Q: The target is a reverse transcriptase zinc-binding domain-containing protein from Aegilops tauschii subsp. strangulata.

Target: CLLCDQAKETIQHLLLACPFARQTWHTILDWLRMPIQAPDQEPTVMEWWLRAKEHMPLTHRKALDSIALLVPWMIWKHRNACVFDNAMPSIDSLVDRIKDEARCWAKAGAQGLRVVLPTSWDVH

Starting minibinder: MSLRERVREILETYPDPDDRIEAALEAAAEEARERGQPGYIWLVALFRGQLAGAGVDPELIDEALDIIEEGGPSPAAFDRAYRRIEERRRQ

A model of the two together, with the target as the first chain:
Amino acid sequence: CLLCDQAKETIQHLLLACPFARQTWHTILDWLRMPIQAPDQEPTVMEWWLRAKEHMPLTHRKALDSIALLVPWMIWKHRNACVFDNAMPSIDSLVDRIKDEARCWAKAGAQGLRVVLPTSWDVH
Amino acid sequence: MSLRERVREILETYPDPDDRIEAALEAAAEEARERGQPGYIWLVALFRGQLAGAGVDPELIDEALDIIEEGGPSPAAFDRAYRRIEERRRQ
């Protein structure tokens, strides 16, 4: 895997098991104050999503749906940039792009994300 | 039902982006159970959710799906489809 250089690339590894992916998940879930653990032992992101939403408060459930699509998508895009455009793997860059994309989704009407998104650093 | 038909049905059925996102996840789960191809279904769900969440024009969605169907559901094909959408949105 180009992101972690530790194991064979599979979709399960790339999105869930890879140390690069796991750090990305932890960082974003902490940023959104989501009351759930990052995917860890689940065989797919879909199984993680199904388990996580069963006990999620309604206010966070729609945000969970959004991050279940957004985070794996952004990891996948980052991997493609490394494979096809010779980009260097960077957790900081990936996290920044995920944050920007989440803000864009909220502006486009994803109200579940809007409810949980931290405001800018000027929340005085 | 084809990938294109499922995407279009979701967009037409649910005007609210949150509902579109949930519908895309539900559709991906159904596809995985029917076809046993979790990786492909995940890529399809990611693409549908990204398009729904970003509020992309249905005509651009059809174009993106053409790119994916021509190349097959691979990371490269999905990336090409996304780049095409970004180019069109800037026009």
């Amino acid at each position: 895997c180009l992101l972690c250089d530790q194991a064979k690339e599979t979709i399960q590894h790339l999105l869930l098991a890879c140390p690069f992916a796991r750090q990305t998940w932890h960082t974003i879930l902490d940023w959104l104050r989501m009351p759930i653990q990052a995917p860890d032992q689940e065989p797919t992101v879909m199984e993680w999503w199904l388990r996580a939403k069963e006990h999620m408060p309604l206010t966070h459930r729609k945000a969970l749906d959004s991050i279940a699509l957004l985070v794996p998508w952004m990891i996948w895009k980052h991997r493609n940039a490394c494979v096809f455009d010779n980009a260097m793997p960077s957790i900081d860059s990936l996290v920044d792009r995920i944050k920007d994309e989440a803000r864009c989704w909220a502006k486009a009407g994803a109200q579940g994300l809007r409810v949980v998104l931290p405001t800018s650093w000027d929340v005085h | 039902m084809s990938l294109r038909e499922r995407v279009r049905e979701i967009l037409e059925t649910y005007p609210d982006p949150d509902d579109r996102i949930e519908a895309a996840l539900e559709a991906a789960a159904e596809e995985a159970r029917e076809r046993g191809q979790p990786g492909y279904i995940w890529l399809v769900a990611l693409f549908r959710g990204q398009l729904a969440g970003a509020g992309v024009d249905p005509e651009l969605i059809d174009e993106a799906l053409d790119i994916i169907e021509e190349g097959g559901p691979s990371p490269a094909a999905f990336d090409r489809a996304y780049r095409r959408i970004e180019e069109r949105r800037r026009q």

A: Every structure and binding outcome here is computed, not measured.

Q: What does D16L+P75I do in the first round?

A: The binder's Asp16 grazes target Gly109, and its Pro75 rests against target Trp76. The pair is predicted to bind worse. No reliable complex emerges to show which change is responsible.

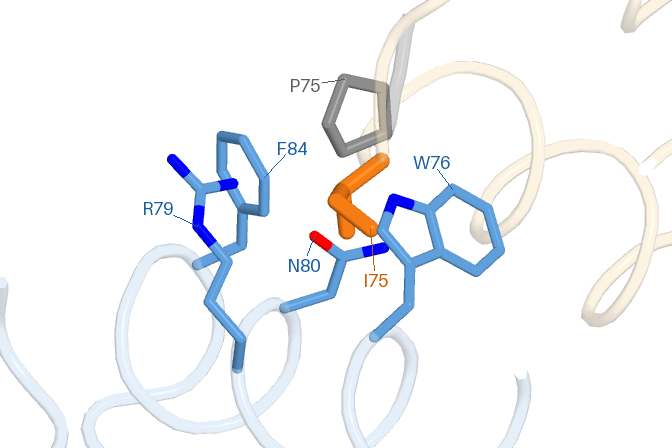
P75I overlaid on the parent's pose, old side chain gray and new orange, with target Trp76 and Asn80 in blue. Only one of the repeated predictions is pictured each time, with dashes for its possible hydrogen bonds; the discussion ignores those that don't recur across predictions.

Q: And D18S+D19L+E22A?

A: Binder Asp18 hydrogen-bonds to the backbone of target Gln111 and Gly112, Asp19 has no lasting partner, and Glu22 lies near target Asp65. The predicted loss is large, with no dependable placement. Losing the aspartate's hydrogen bonds may contribute.

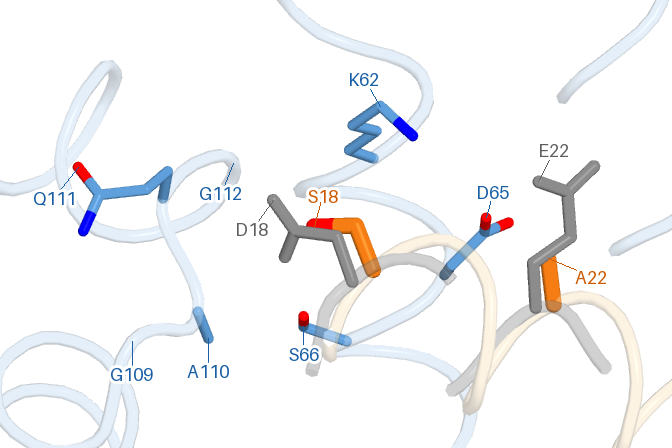
D18S+E22A on the parent's pose, with target Asp65, Gln111 and Gly112.

Q: What about G39D+P75L?

A: Gly39, in binder helix 3, skims target Ile11, while Pro75, in helix 5, meets target Trp76. This is predicted to bind better and becomes the parent. The binder shifts, setting Asp39 against target Ile11 and Gln12, and Leu75 against target Glu9, Ile11 and Leu14. Together they probably cover more of this partly hydrophobic patch.

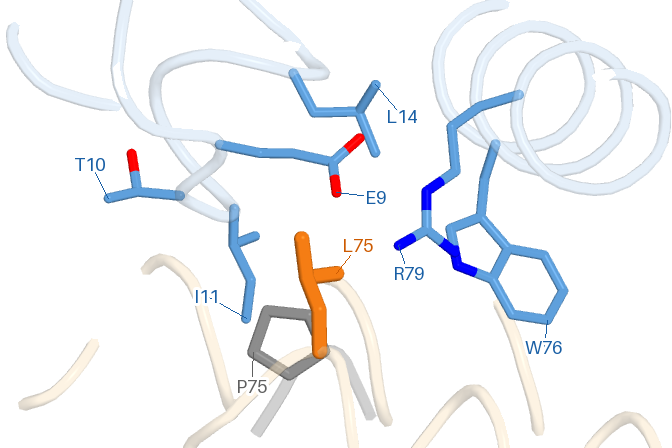
P75L, with the old binder laid onto the new pose, near target Glu9, Ile11 and Leu14.

Q: How does D79I fare?

A: Binder Asp79 now forms a salt bridge with target Arg79 and touches Phe84. The calculation strongly disfavors the change and finds no trustworthy pose, plausibly because isoleucine cannot pair with the arginine's charge.

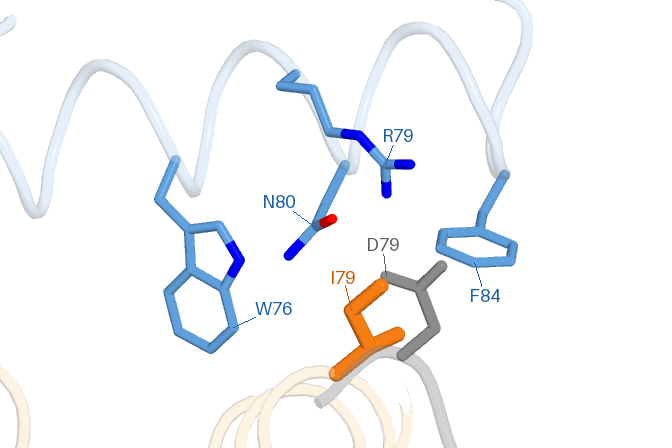
D79I beside target Arg79 and Phe84.

Q: And D18A+D39M+F47E?

A: The binder's Asp18 holds the target backbone, its Asp39 meets target Ile11 and Gln12, and its Phe47 lies against target Trp73 and Trp76. By the model, this variant is far less likely to bind. Its placement is uncertain; lost hydrogen bonds or a charge beside the tryptophans could be responsible.

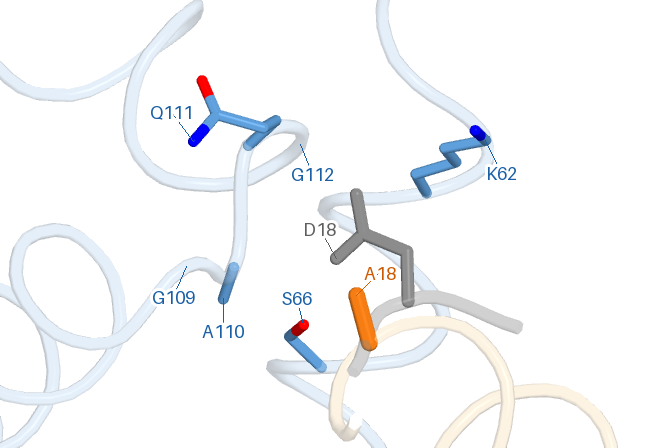
D18A on the parent's pose, with target Lys62, Gln111 and Gly112.

Q: What does E22V do alone?

A: Binder Glu22 sits near target Asp65, a like charge. Valine is expected to reduce affinity sharply, and no convincing complex forms. The contacts do not explain this, since removing a repulsion would ordinarily help.

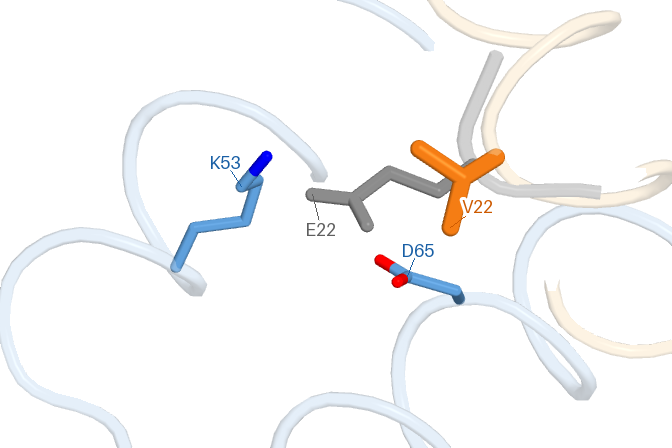
E22V near target Lys53 and Asp65.

Q: And E22D+D79S?

A: These binder acids face target Asp65 and Arg79, respectively. The result is a large predicted loss, without a reliable pose. Serine cannot keep the salt bridge, though shortening Glu22 may also matter.

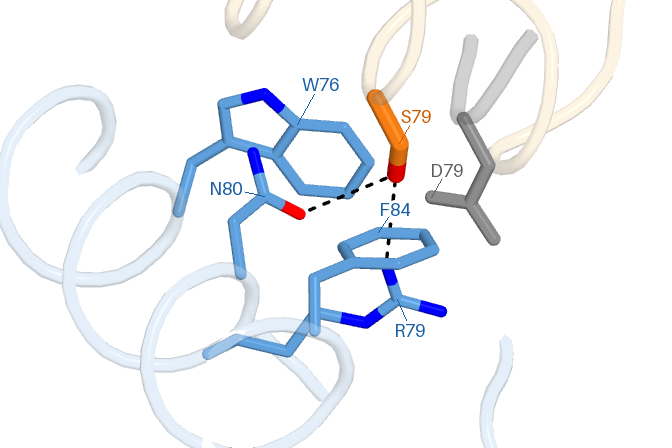
D79S with target Arg79, Asn80 and Phe84.

Q: What happens with A45V?

A: Ala45, in binder helix 3, has no persistent target contact. Valine is predicted to bind far better and joins the parent. It only brushes target Leu69, too little to explain the gain; its extra bulk may improve packing around the helix.

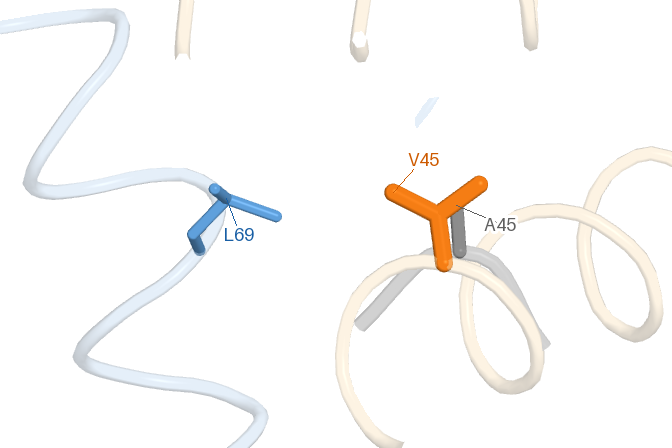
A45V near target Leu69.

Q: How about Q50L?

A: Binder Gln50 lies against target Trp73. The change is disfavored by the calculation, although leucine touches both that ring and target Lys77. Glutamine's neutral, polar amide may suit this spot better.

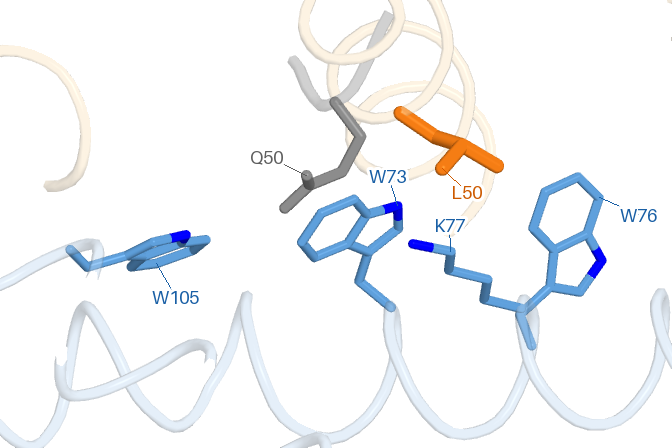
Q50L with target Trp73 and Lys77.

Q: And R20A+I41L+L46A?

A: Binder Arg20 has no regular partner, Ile41 grazes target Met46, and Leu46 nestles among target Leu69, Pro72 and Trp73. The set is predicted to bind worse. Binder Leu41 makes no lasting contact and Ala46 misses target Pro72, suggesting an underfilled hydrophobic patch.

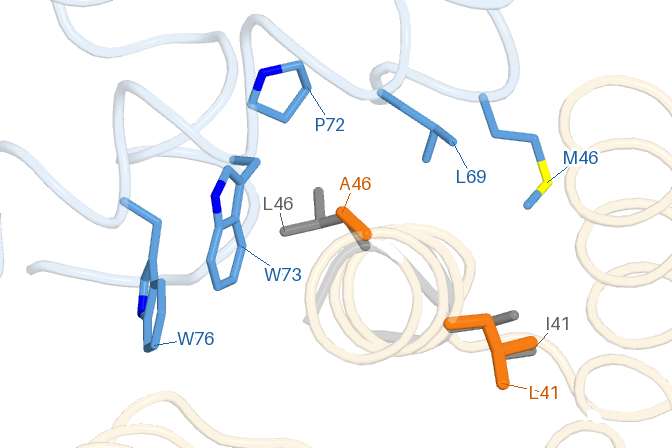
I41L+L46A with target Met46, Leu69, Pro72 and Trp73.

Q: What does P17L do?

A: Pro17, in binder helix 2, touches Gly109 in a target loop. Leucine is expected to reduce affinity. It also reaches target Ala108 and Ala110, so lost contact is not the explanation; a small residue may fit more comfortably.

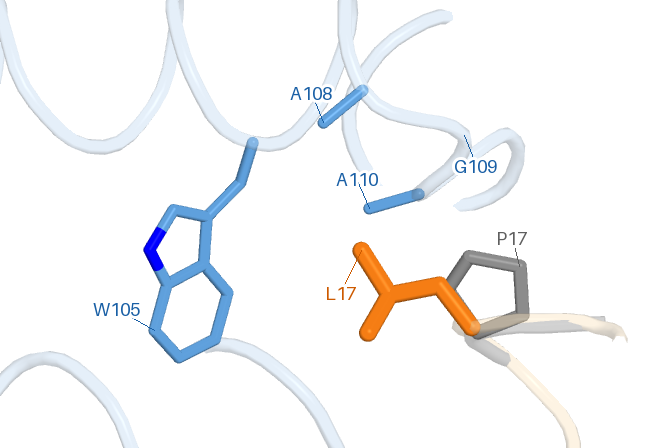
P17L beside target Ala108, Gly109 and Ala110.

Q: And P17A+W42L+Y82L?

A: Binder Pro17 meets target Gly109, and Tyr82 meets target Asn80 and Phe84. Binder Trp42 contacts target Val45, Met46, Trp49 and Ala68, hydrogen-bonding to the alanine's backbone. The trio gives a predicted gain and is carried forward. Ala17 keeps the glycine contact, Leu42 sits against target Val45, Met46 and Pro72, and Leu82 only skims the target. Smaller side chains may let the helices settle better, but no single change can be credited.

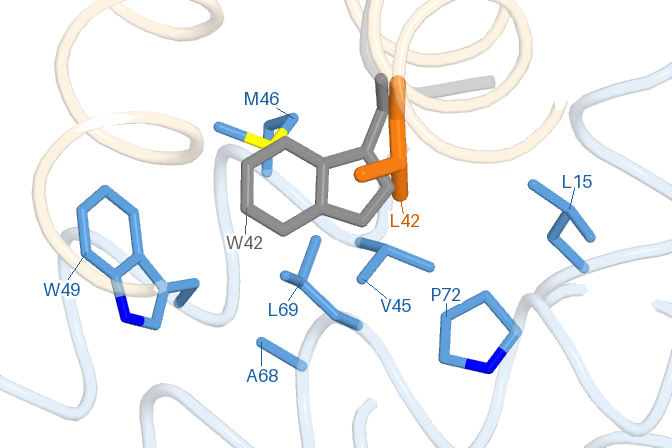
W42L among target Val45, Met46, Trp49 and Pro72.

Q: How does L46M compare with that parent?

A: Binder Leu46 still contacts target Leu69, Pro72 and Trp73. Methionine is strongly disfavored by the calculation. It trades target Pro72 for Trp105, and binder Leu42 also loses that proline. Leucine's branched shape seems to matter beyond hydrophobicity alone.

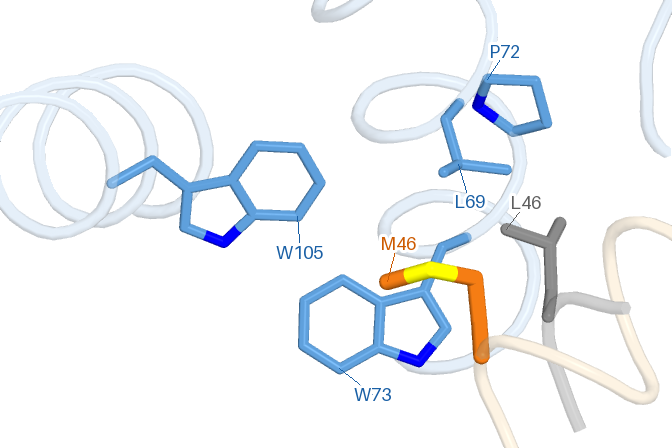
L46M with target Leu69, Pro72, Trp73 and Trp105.

Q: What about A17Y+P38L+P73I?

A: Binder Ala17 touches target Gly109, Pro38 rests on target Thr44 and Met46, and Pro73 grazes target Ile11. Binding is predicted to be much worse. Tyr17 adds target Ala110, Leu38 keeps the same partners, and Ile73 has no steady one. Bulk at 17 or altered backbone geometry without the prolines could be the cause.

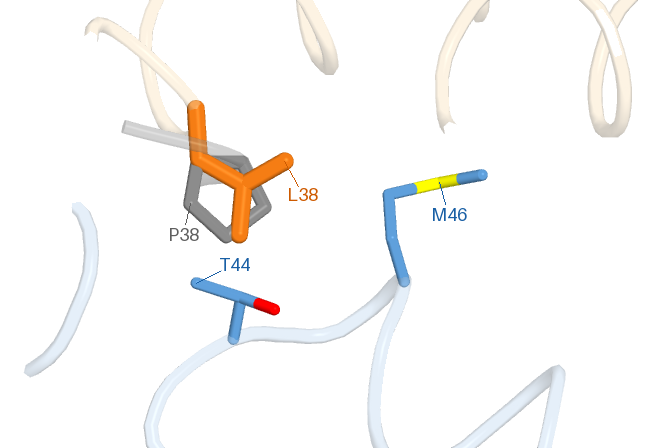
P38L beside target Thr44 and Met46.

Q: And D18N+E22R+Q50W?

A: Binder Asp18 holds the target backbone near Lys62, Glu22 touches target Asp65, and Gln50 now hydrogen-bonds to target Trp73. The model finds this variant much less likely to bind and cannot place it reliably. Losing two negative charges or crowding the target tryptophan might be responsible.

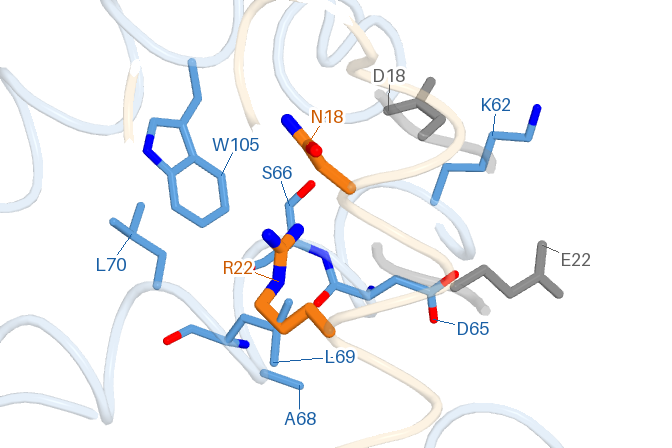
D18N+E22R on the parent's pose, with target Lys62, Asp65 and Ser66.

Q: What comes of L25F+S74Y?

A: Binder Leu25 fits among target Met46, Trp49, Asp65, Ala68 and Leu69, while Ser74 brushes target Ile11. A large predicted loss follows. Tyr74 remains peripheral, Phe25 loses target Met46 and Asp65, and binder Asp18 loses its bond to target Gly112. The larger ring may displace helix 2.

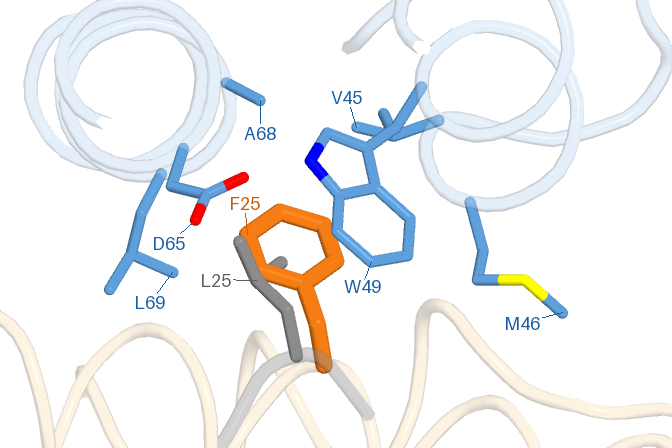
L25F among target Trp49, Ala68 and Leu69.

Q: And Q50E?

A: Binder Gln50 hydrogen-bonds to target Trp73. Glutamate is expected to reduce affinity greatly, despite keeping that bond and reaching target Lys77. Elsewhere, binder Asp39 leaves target Ile11 and Gln12. Partly burying a charge may be costly; with leucine also disfavored, a neutral polar group seems preferred.

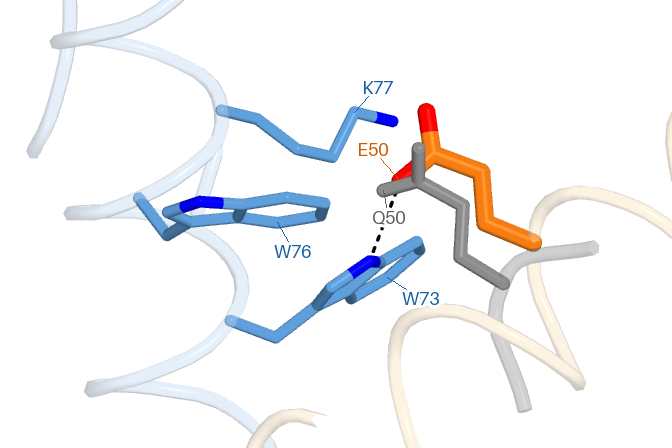
Q50E with target Trp73, Trp76 and Lys77.

Q: How about E26R+A28I+L43D?

A: Binder Glu26 forms a salt bridge with target Lys53, Ala28 touches target Met46, and Leu43 lies against target Ile11 and Trp76. The calculation heavily disfavors the combination. The pose shifts: Ile28 keeps its partner, but Arg26 faces the lysine's like charge and Asp43 loses the tryptophan. Both repulsion and lost hydrophobic contact probably contribute.

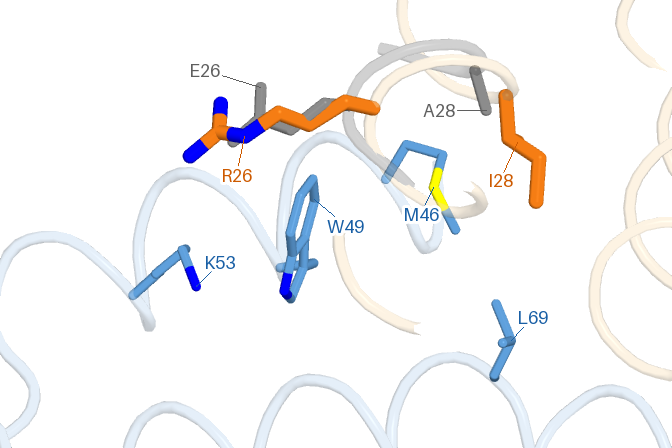
E26R+A28I with target Met46, Trp49 and Lys53.

Q: And I21A+L25R+L46M?

A: Binder Ile21 contacts target Asp65, Ser66, Leu69 and Trp105, and both binder leucines also touch Leu69. This is predicted to bind far worse. Ala21 loses target Ser66 and Trp105, Arg25 leaves Leu69 and approaches the target's positive Lys53, and the methionine again misses target Pro72. The hydrophobic center is probably disrupted.

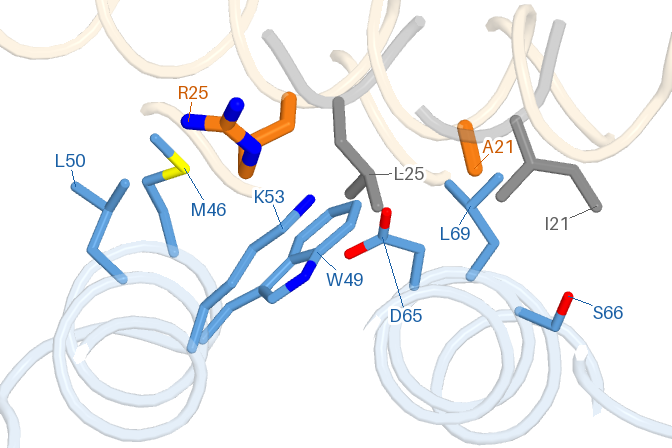
I21A+L25R with target Trp49, Lys53, Asp65 and Leu69.

Q: Which design ranks highest overall?

A: The one carrying P17A+G39D+W42L+A45V+P75L+Y82L. It is predicted to bind far better than the start, with a confidently modelled interface.

Final design: MSLRERVREILETYPDADDRIEAALEAAAEEARERGQPDYILLVVLFRGQLAGAGVDPELIDEALDIIEEGGPSLAAFDRALRRIEERRRQ

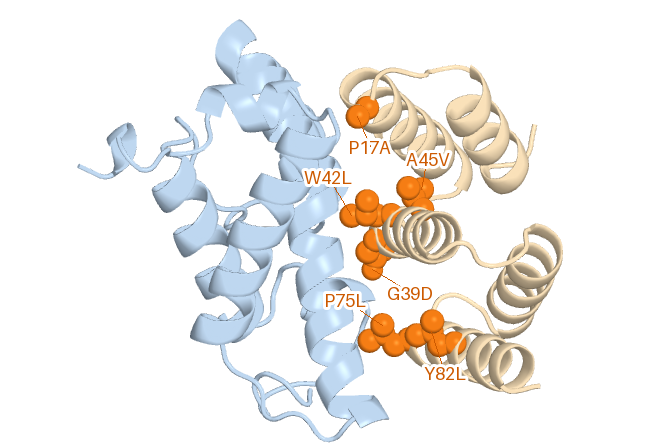
The final complex, target pale blue and binder pale orange, with side chains that differ from the start as orange spheres.

Q: What does this target want from a binder?

A: The predictions favor branched hydrophobic side chains at binder positions 21, 25, 42, 43 and 46, covering the target surface around Met46, Trp49, Leu69, Pro72, Trp73 and Trp76, with valine at binder position 45. Binder Asp39 and Leu75, favored as a pair, extend coverage around target Ile11.

Around that center, they favor binder Asp18 against the backbone of target Gln111 and Gly112, neutral Gln50 beside target Trp73, and acids at 26 and 79 facing target Lys53 and Arg79. Binder Glu22 is preferred despite the nearby like charge.

The calculations argue against bulk at binder position 17, aromatic or charged residues at 25, an acid at 43 or 50, and methionine or alanine at 46. The evidence is clearest at 17, 22, 45, 46, 50 and 79, where single changes isolate an effect.